Designing a nanobody against a Nocardia DUF2247 family protein

The target was a DUF2247 family protein from Nocardia, or possibly one domain of it: MVEKRQFTMPDSFIEQNARLTPRELHRGYVDGWIDAATVVELCVRNVAPDSDPAGVVESLLLLLSDELDKVPDLVDRLVADDQGVWIFLTLAYVGAHPSKFDSILRAVEMLYADFDYPPKMESFVPFMPPPAGATPGVAGIEQRWDEYLQQERELYLDQRSFPTIQR

The starting nanobody, numbered sequentially along its chain, was: QVQLQESGGGLVQAGGSLRLSCAASGRISFNITPGWYRQAPGKERELVATIDVDDDTDYADSVRGRFTIARDNAKNTVYLQMNSLNPEDTAVYYCNAQYTSIFSSTKTTYWGQGTQVTVSS

Co-folded model of the target and the binder:
């Protein structure tokens, strides 16, 4: 039995905030952030192009015999981060639905643990020291949380608006 | 901080359709809830439609079934599709966006300049 998460997210929220790769879709399902019905809906409507987002596999296939010194760097890029979008989506969900949580600060702390203490959350986790010179208190946490979400939305939605969805 | 620009208003005959757009620019927080309001001459501004972060919609009774609000976050744009228009729909239509601070519950509301919709009989 999969460990119960604080919440799951509906397809409508994910579609408005991210474009998922197939690997990211699989990770979210396996980790329990989306259920099977949501997976099916996202496959139909929230299709990101090819799971090769930087064209790494295509680059490997096109290498000339005198270019094999590029293989180590290209292969290293095949290890795609498939967790980062779920850190972003879950934090975006909590921020968008504050009334669904008894304690927002505790929900953020639980997400920090759920993702094995990712450094990218440290600046807005309540029990972590704030960055040097940062605005103190919950106002500063909200500001840094919002800044994180804006940056990650650019990565997972704005930069992923692929033109292949011409119908 | 957030700028809202409406477009798509104009003159239309009764029974016709219009689609309003509201483009947002500037720094756009995730907990912004967009909506459409209207103000007819001599009347108070009234809510027409809202859409939340899960695409759950709410409508004034006078427009339910005829108007549809939709959102495209990739374009930072909210739409109001208005069908089966009648002269009582004549008003200035305003886009808004409401930000509520997660921790203080302080609300900040941003408004567009408005776009005129005129429905002739």
């Amino acid at each position: 039995m999969v460990e119960k998460r604080q919440f799951t997210m509906p397809d409508s929220f994910i579609e408005q905030n991210a474009r998922l790769t197939p690997r990211e879709l699989h990770r979210g399902y396996v980790d329990g952030w989306i259920d099977a019905a949501t997976v099916v809906e996202l496959c139909v409507r929230n299709v990101a192009p090819d799971s090769d987002p930087a064209g790494v596999v295509e680059s490997l296939l096109l290498l000339l015999s005198d270019e094999l010194d590029k293989v180590p760097d290209l292969v290293d890029r095949l290890v795609a981060d498939d967790q980062g979008v779920w850190i972003f989506l879950t934090l975006a969900y909590v921020g968008a639905h504050p009334s669904k949580f008894d304690s927002i600060l505790r929900a953020v702390e639980m997400l920090y643990a759920d993702f094995d203490y990712p450094p990218k959350m440290e600046s807005f986790v309540p029990f972590m020291p704030p960055p040097a010179g940062a605005t103190p208190g919950v106002a500063g946490i909200e500001q840094r949380w919002d800044e994180y979400l804006q940056q990650e939305r650019e990565l997972y939605l704005d930069q992923r608006s692929f033109p292949t969805i011409q119908r | 901080q957030v700028q809202l620009q409406e477009s798509g208003g104009g003159l239309v005959q009764a029974g016709g359709s219009l689609r309003l757009s509201c483009a947002a620019s500037g720094r756009i927080s995730f907990n912004i809830t967009p909506g459409w309001y209207r103000q007819a001459p001599g009347k108070e501004r009234e809510l027409v439609a809202t859409i939340d972060v899960d695409d759950d919609t709410d409508y004034a009774d006078s427009v339910r079934g005829r108007f549809t609000i939709a959102r495209d976050n990739a374009k930072n744009t909210v739409y109001l599709q208005m069908n089966s228009l009648n002269p009582e729909d004549t008003a200035v239509y305003y886009c808004n966006a409401q930000y509520t601070s997660i921790f203080s519950s302080t609300k900040t509301t941003y408004w567009g300049q408005g776009t005129q919709v005129t429905v002739s009989s």

All structures and binding outcomes here were computed, and none was measured in an experiment.

Step 1. D54E lengthened an aspartate in the nanobody's CDR2 that hydrogen-bonded to the target's H97 and, through the backbone, to S12. The variant was predicted to bind more weakly than the starting design, which remained the baseline. It could not be placed reliably on the target. The charge was unchanged, so the extra length may have fitted poorly in this setting.

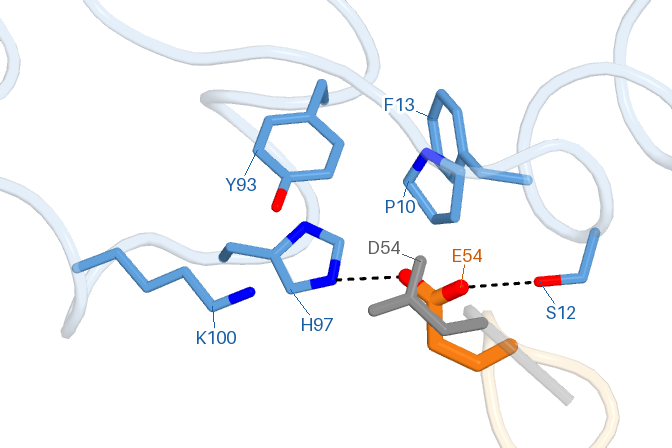
D54E is shown near target S12, F13 and H97, with the old side chain gray, the new one orange and target residues blue. In every panel, a dashed line is a polar contact in that particular model; the text follows the consensus of the predictions, so the two can differ.

Step 2. S29P replaced a CDR1 serine that hydrogen-bonded to target D146. The modelled interface improved, and this became the baseline. Proline only grazed D146 and Q150, but its neighbours rearranged: binder F30 exchanged target N17 for Q150, and binder N31 met A96 and hydrogen-bonded to the G95 backbone. Framework N73 and N76 lost their bonds to target R153. Proline's restricted backbone may have held the loop in a more useful shape.

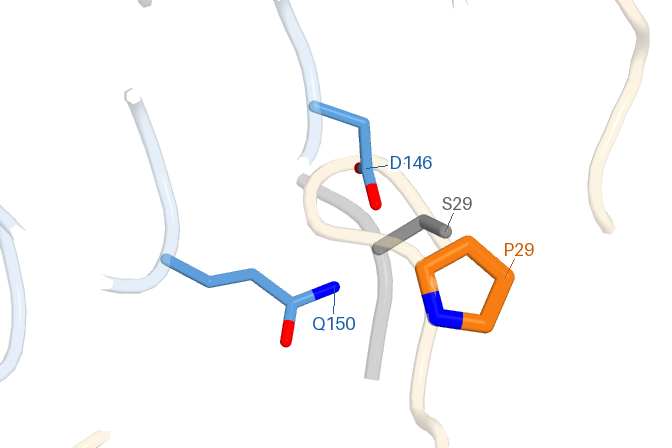
S29P is shown beside target D146 and Q150.

Step 3. D55N/S101R/F103L altered CDR2 and CDR3. D55 had hydrogen-bonded to target Q16 and S101 to E142, while F103 lay against I104, L105, V138, E142 and W145. The combination ranked worse and was dropped. N55 and L103 preserved their predecessors' contacts, and L103 added a backbone bond to E142. R101, despite its complementary charge, merely rested against E142. Binder Y99 also lost its bond to that glutamate, and F30 its contact with Q150. Poorer hydrogen bonding around E142 was a plausible cause, though no mutation was tested alone.

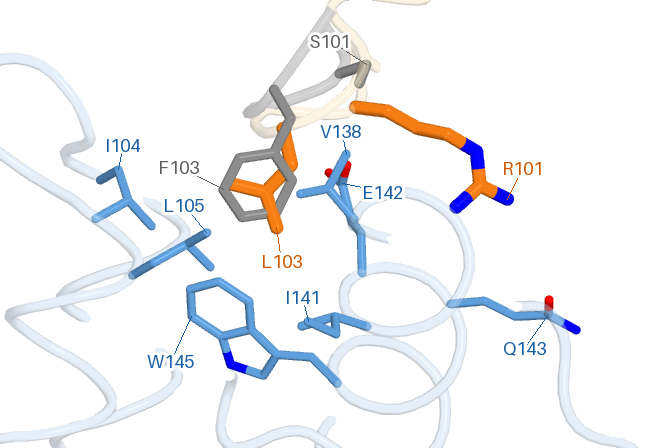
F103L and S101R are shown with target I104, L105, V138, E142 and W145.

Step 4. I28T/F30I/D54E paired the earlier glutamate substitution with changes in CDR1. I28 made a backbone hydrogen bond to target Q150, and F30 sat among F88, A92, L149, Q150 and R153, with a backbone bond to D146. Predicted binding was far weaker, and no dependable complex emerged. Losing the phenyl ring could have left that site underfilled, but the other mutations may have contributed.

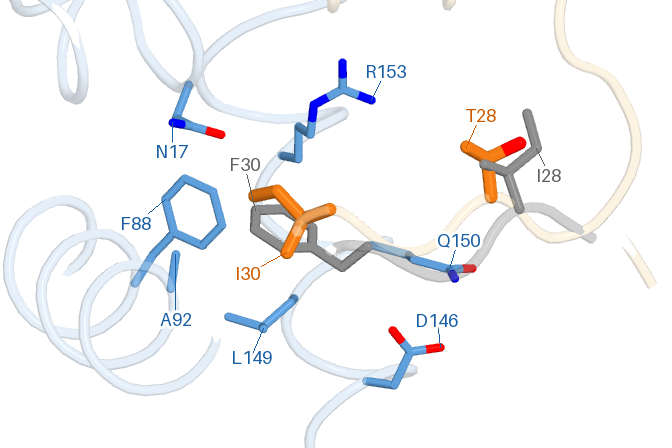
F30I and I28T are shown near target F88, A92, L149, Q150 and R153.

Step 5. F30D changed only that phenylalanine, the ring lying against target F88, A92 and L149. It was predicted to weaken binding greatly, leaving the nanobody's position uncertain. Aspartate offers little nonpolar surface and is costly to strip of water, so it was probably a poor occupant of this largely hydrophobic site.

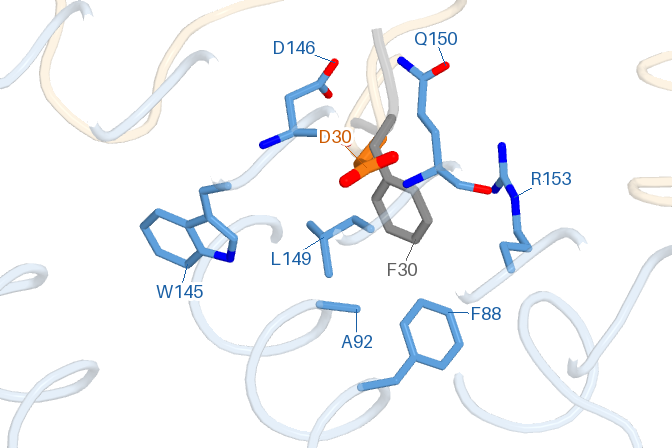
F30D is overlaid on the earlier pose, among target F88, A92, L149 and R153.

Step 6. N31S/D54K/D55E/Y99I touched all three loops. N31 had contacted target G95 and A96, D54 had bonded to S12 and H97, D55 to Q16, and Y99 to E142. The design ranked far worse and had no trustworthy binding mode. It reversed the charge beside H97 and removed the hydroxyl facing E142, either of which might have mattered.

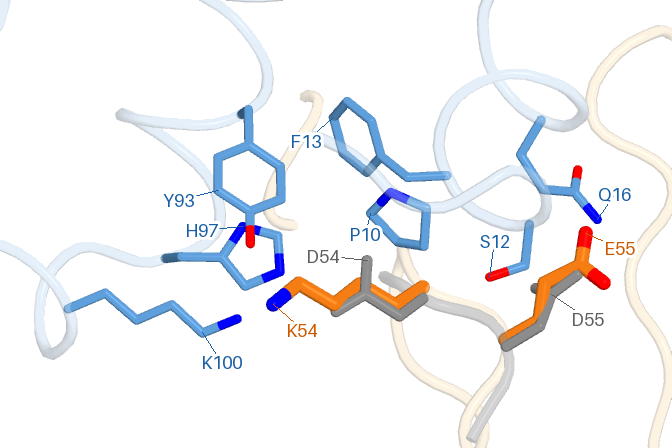
D54K and D55E are overlaid on the earlier pose, near target S12, Q16 and H97.

Step 7. P29Q/F30Q/N31L/S101R rewrote the CDR1 stretch running from target D146 and Q150, past L149, to G95 and A96. It also replaced the serine bonded to E142. The modelled interface deteriorated sharply, with no settled placement. A polar residue at binder position 30 was again a suspect, as was the loss of the proline.

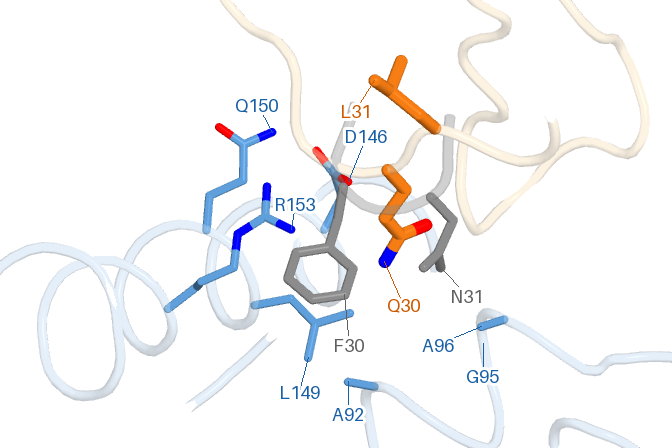
F30Q and N31L are overlaid on the earlier pose, near target A92, G95, A96 and L149.

Step 8. D54N/Y99A/F103P neutralised the partner of target H97, truncated the tyrosine bonded to E142, and replaced the ring covering I104, L105 and V138. This variant was predicted to bind far more weakly and could not be docked with confidence. Proline has no backbone NH and a short reach, so it may have both distorted CDR3 and uncovered the hydrophobic patch. Its share of the loss was unresolved.

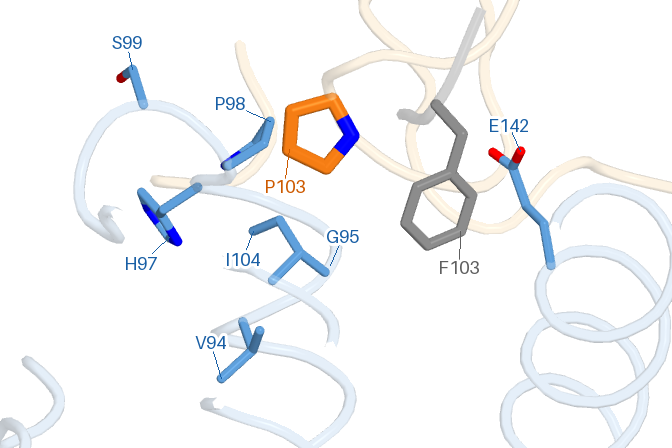
F103P is overlaid on the earlier pose, near target G95, I104 and E142.

Step 9. I102Y enlarged a CDR3 residue nestled against target G95, I104, E142 and W145, with a backbone bond to E142. It ranked worse, so isoleucine stayed. Tyrosine gained a hydrogen bond to D146, and binder F103 reached I141, but position 102 lost contact with target I104. A snug aliphatic fit seemed to be worth more here than an added polar bond.

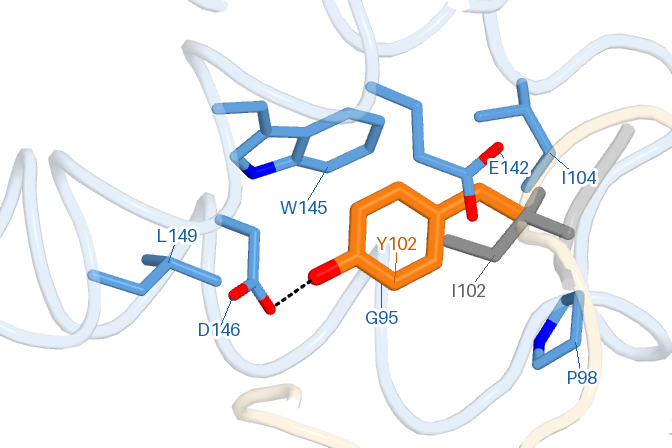
I102Y is shown with target G95, I104, E142, W145 and D146.

Step 10. F30Y/N31D/D54N added a hydroxyl to the ring by target F88 and L149, charged the residue bonded to the G95 backbone, and neutralised the one by H97. Binding was predicted to weaken greatly, and the complex was poorly defined. Keeping an aromatic ring at position 30 was not enough in this combination. Aspartate at 31 could no longer donate a side-chain hydrogen bond, which may have added to the cost.

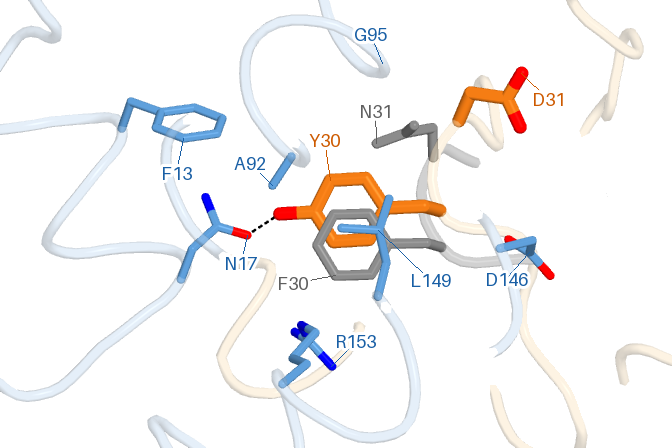
F30Y and N31D are shown near target A92, G95, D146, L149 and R153.

Step 11. I28V/N31S/D54R/Y99I changed the residues hydrogen-bonded to target Q150, G95, S12 and H97, and E142, respectively. The result ranked far worse, without a credible pose. As in step 6, a positive charge at 54 came with N31S and Y99I, so their effects could not be separated.

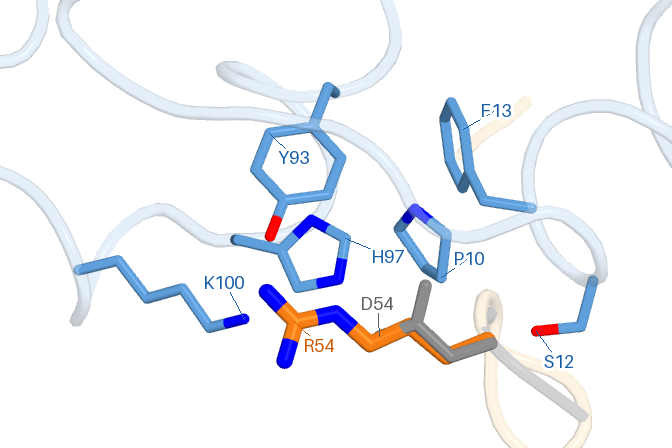
D54R is overlaid on the earlier pose, near target S12, F13, H97 and K100.

Step 12. N31L/V53T/D54W/I102F replaced binder residues around target G95, A96 and H97, including V53, which leaned on A96, and I102, which also reached I104 and W145. The modelled interface deteriorated greatly, and its geometry was uncertain. Large rings at 54 and 102 may have crowded their sites, the latter echoing step 9.

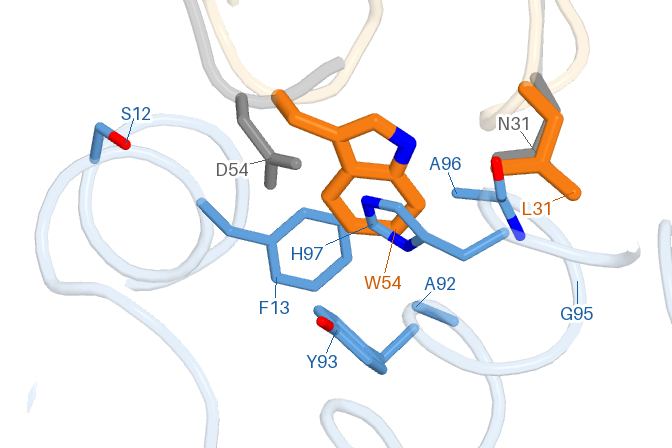
D54W and N31L are overlaid on the earlier pose, near target S12, G95, A96 and H97.

Step 13. N31W/D54E/D55G changed the asparagine at target G95 and A96, the aspartate bonded to S12 and H97, and the aspartate bonded to Q16. The variant was predicted to bind more tightly and became the baseline. W31 spread across G95, A96, W145 and L149 and hydrogen-bonded to the A92 backbone. E54 kept the earlier bonds, added another to S12 and lay against F13. G55 scarcely met Q16, and binder V53 lost touch with H97. The indole, a broad nonpolar surface with its own hydrogen-bond donor, offered an attractive explanation but was not tested alone. Since D54E had ranked worse in step 1, its value apparently depended on context, perhaps on the flexible glycine next door.

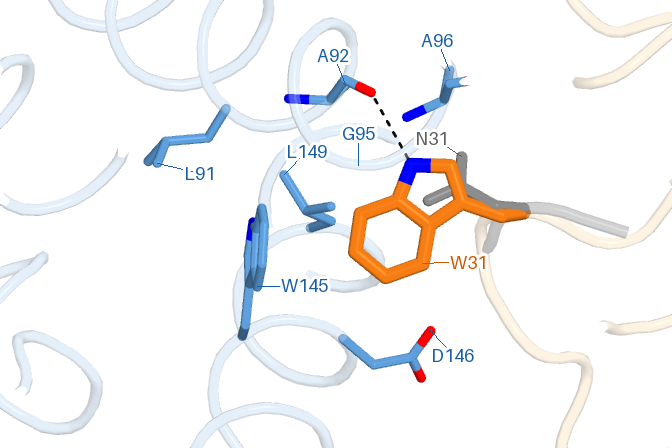
N31W is shown with target A92, G95, A96, W145 and L149.

Step 14. P29N/W31T/I102V replaced the proline near target D146, the tryptophan spanning A92 to W145 and L149, and the isoleucine against I104. The design ranked far worse than the new baseline, and no reliable arrangement was found. Shrinking positions 31 and 102 together probably exposed the surface around G95 and W145, while losing proline may have loosened CDR1.

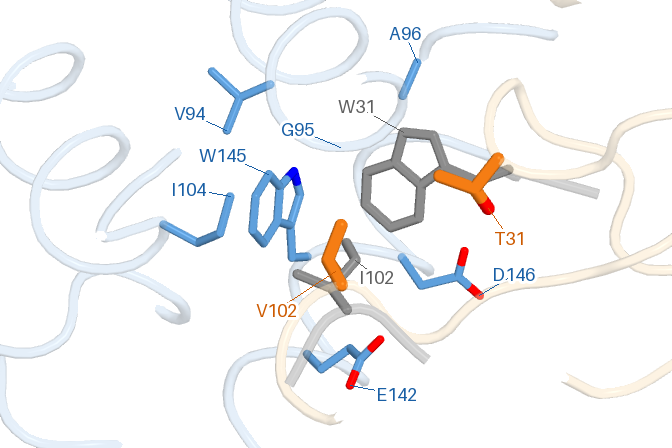
I102V and W31T are shown near target G95, A96, I104 and W145.

Step 15. I32N/P34R/V53L/I102L changed I32 and P34 in CDR1, neither in steady contact with the target, along with V53 at target A96 and I102 at G95, I104, E142 and W145. It was predicted to strengthen binding and was kept. L102 reproduced isoleucine's contacts, L53 only brushed F13, Q16 and N17, and N32 and R34 made no lasting contact. Binder E54 lost its backbone bond to S12, R71 its contact with Q16, and F103 its contact with W145. These contacts did not explain the gain.

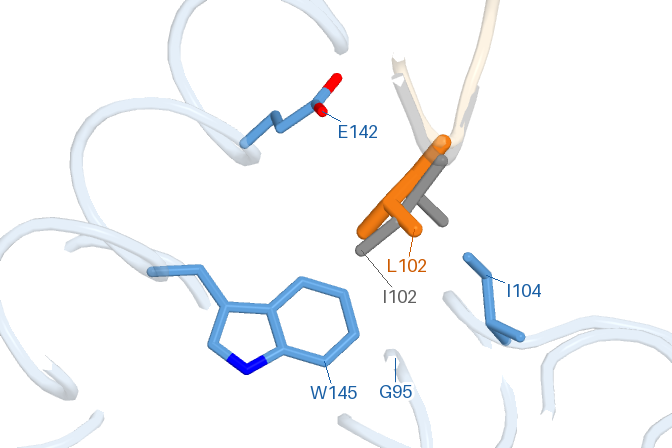
I102L is shown with target G95, I104, E142 and W145.

The best design overall carried S29P/N31W/I32N/P34R/V53L/D54E/D55G/I102L, from steps 2, 13 and 15. It ranked far better than the start and had a confidently modelled interface.

Its sequence was: QVQLQESGGGLVQAGGSLRLSCAASGRIPFWNTRGWYRQAPGKERELVATIDLEGDTDYADSVRGRFTIARDNAKNTVYLQMNSLNPEDTAVYYCNAQYTSLFSSTKTTYWGQGTQVTVSS

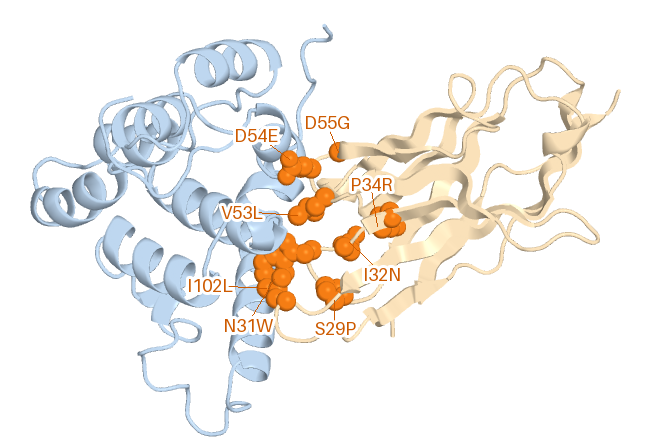
The final complex is shown with the target pale blue, the binder pale orange and the side chains that differ from the start as orange spheres.

For this target, the predictions favored nonpolar coverage of a mostly helical surface. In CDR1, that meant phenylalanine at 30 against target F88, A92 and L149, and tryptophan at 31 over G95, A96 and W145, with proline at 29 probably shaping the loop. In CDR3, it meant leucine or isoleucine at 102 against target I104 and W145, and a hydrophobic residue at 103, phenylalanine in the best design, over L105 and V138.

The favored polar contacts came from binder Y99, S101 and the backbone of 102 at target E142, and from an acidic residue at 54 beside H97, with glutamate accepted only alongside W31 and G55. Binder I28, N73 and A74 supported the interface at target Q150, Q16 and L157.

The clearest substitutions to avoid were aspartate at 30 and tyrosine at 102, each predicted to weaken binding on its own. Basic residues at 54 or 101, loss of Y99, and small residues at 31 were also disfavored, but only in combinations, so the case against each was less certain.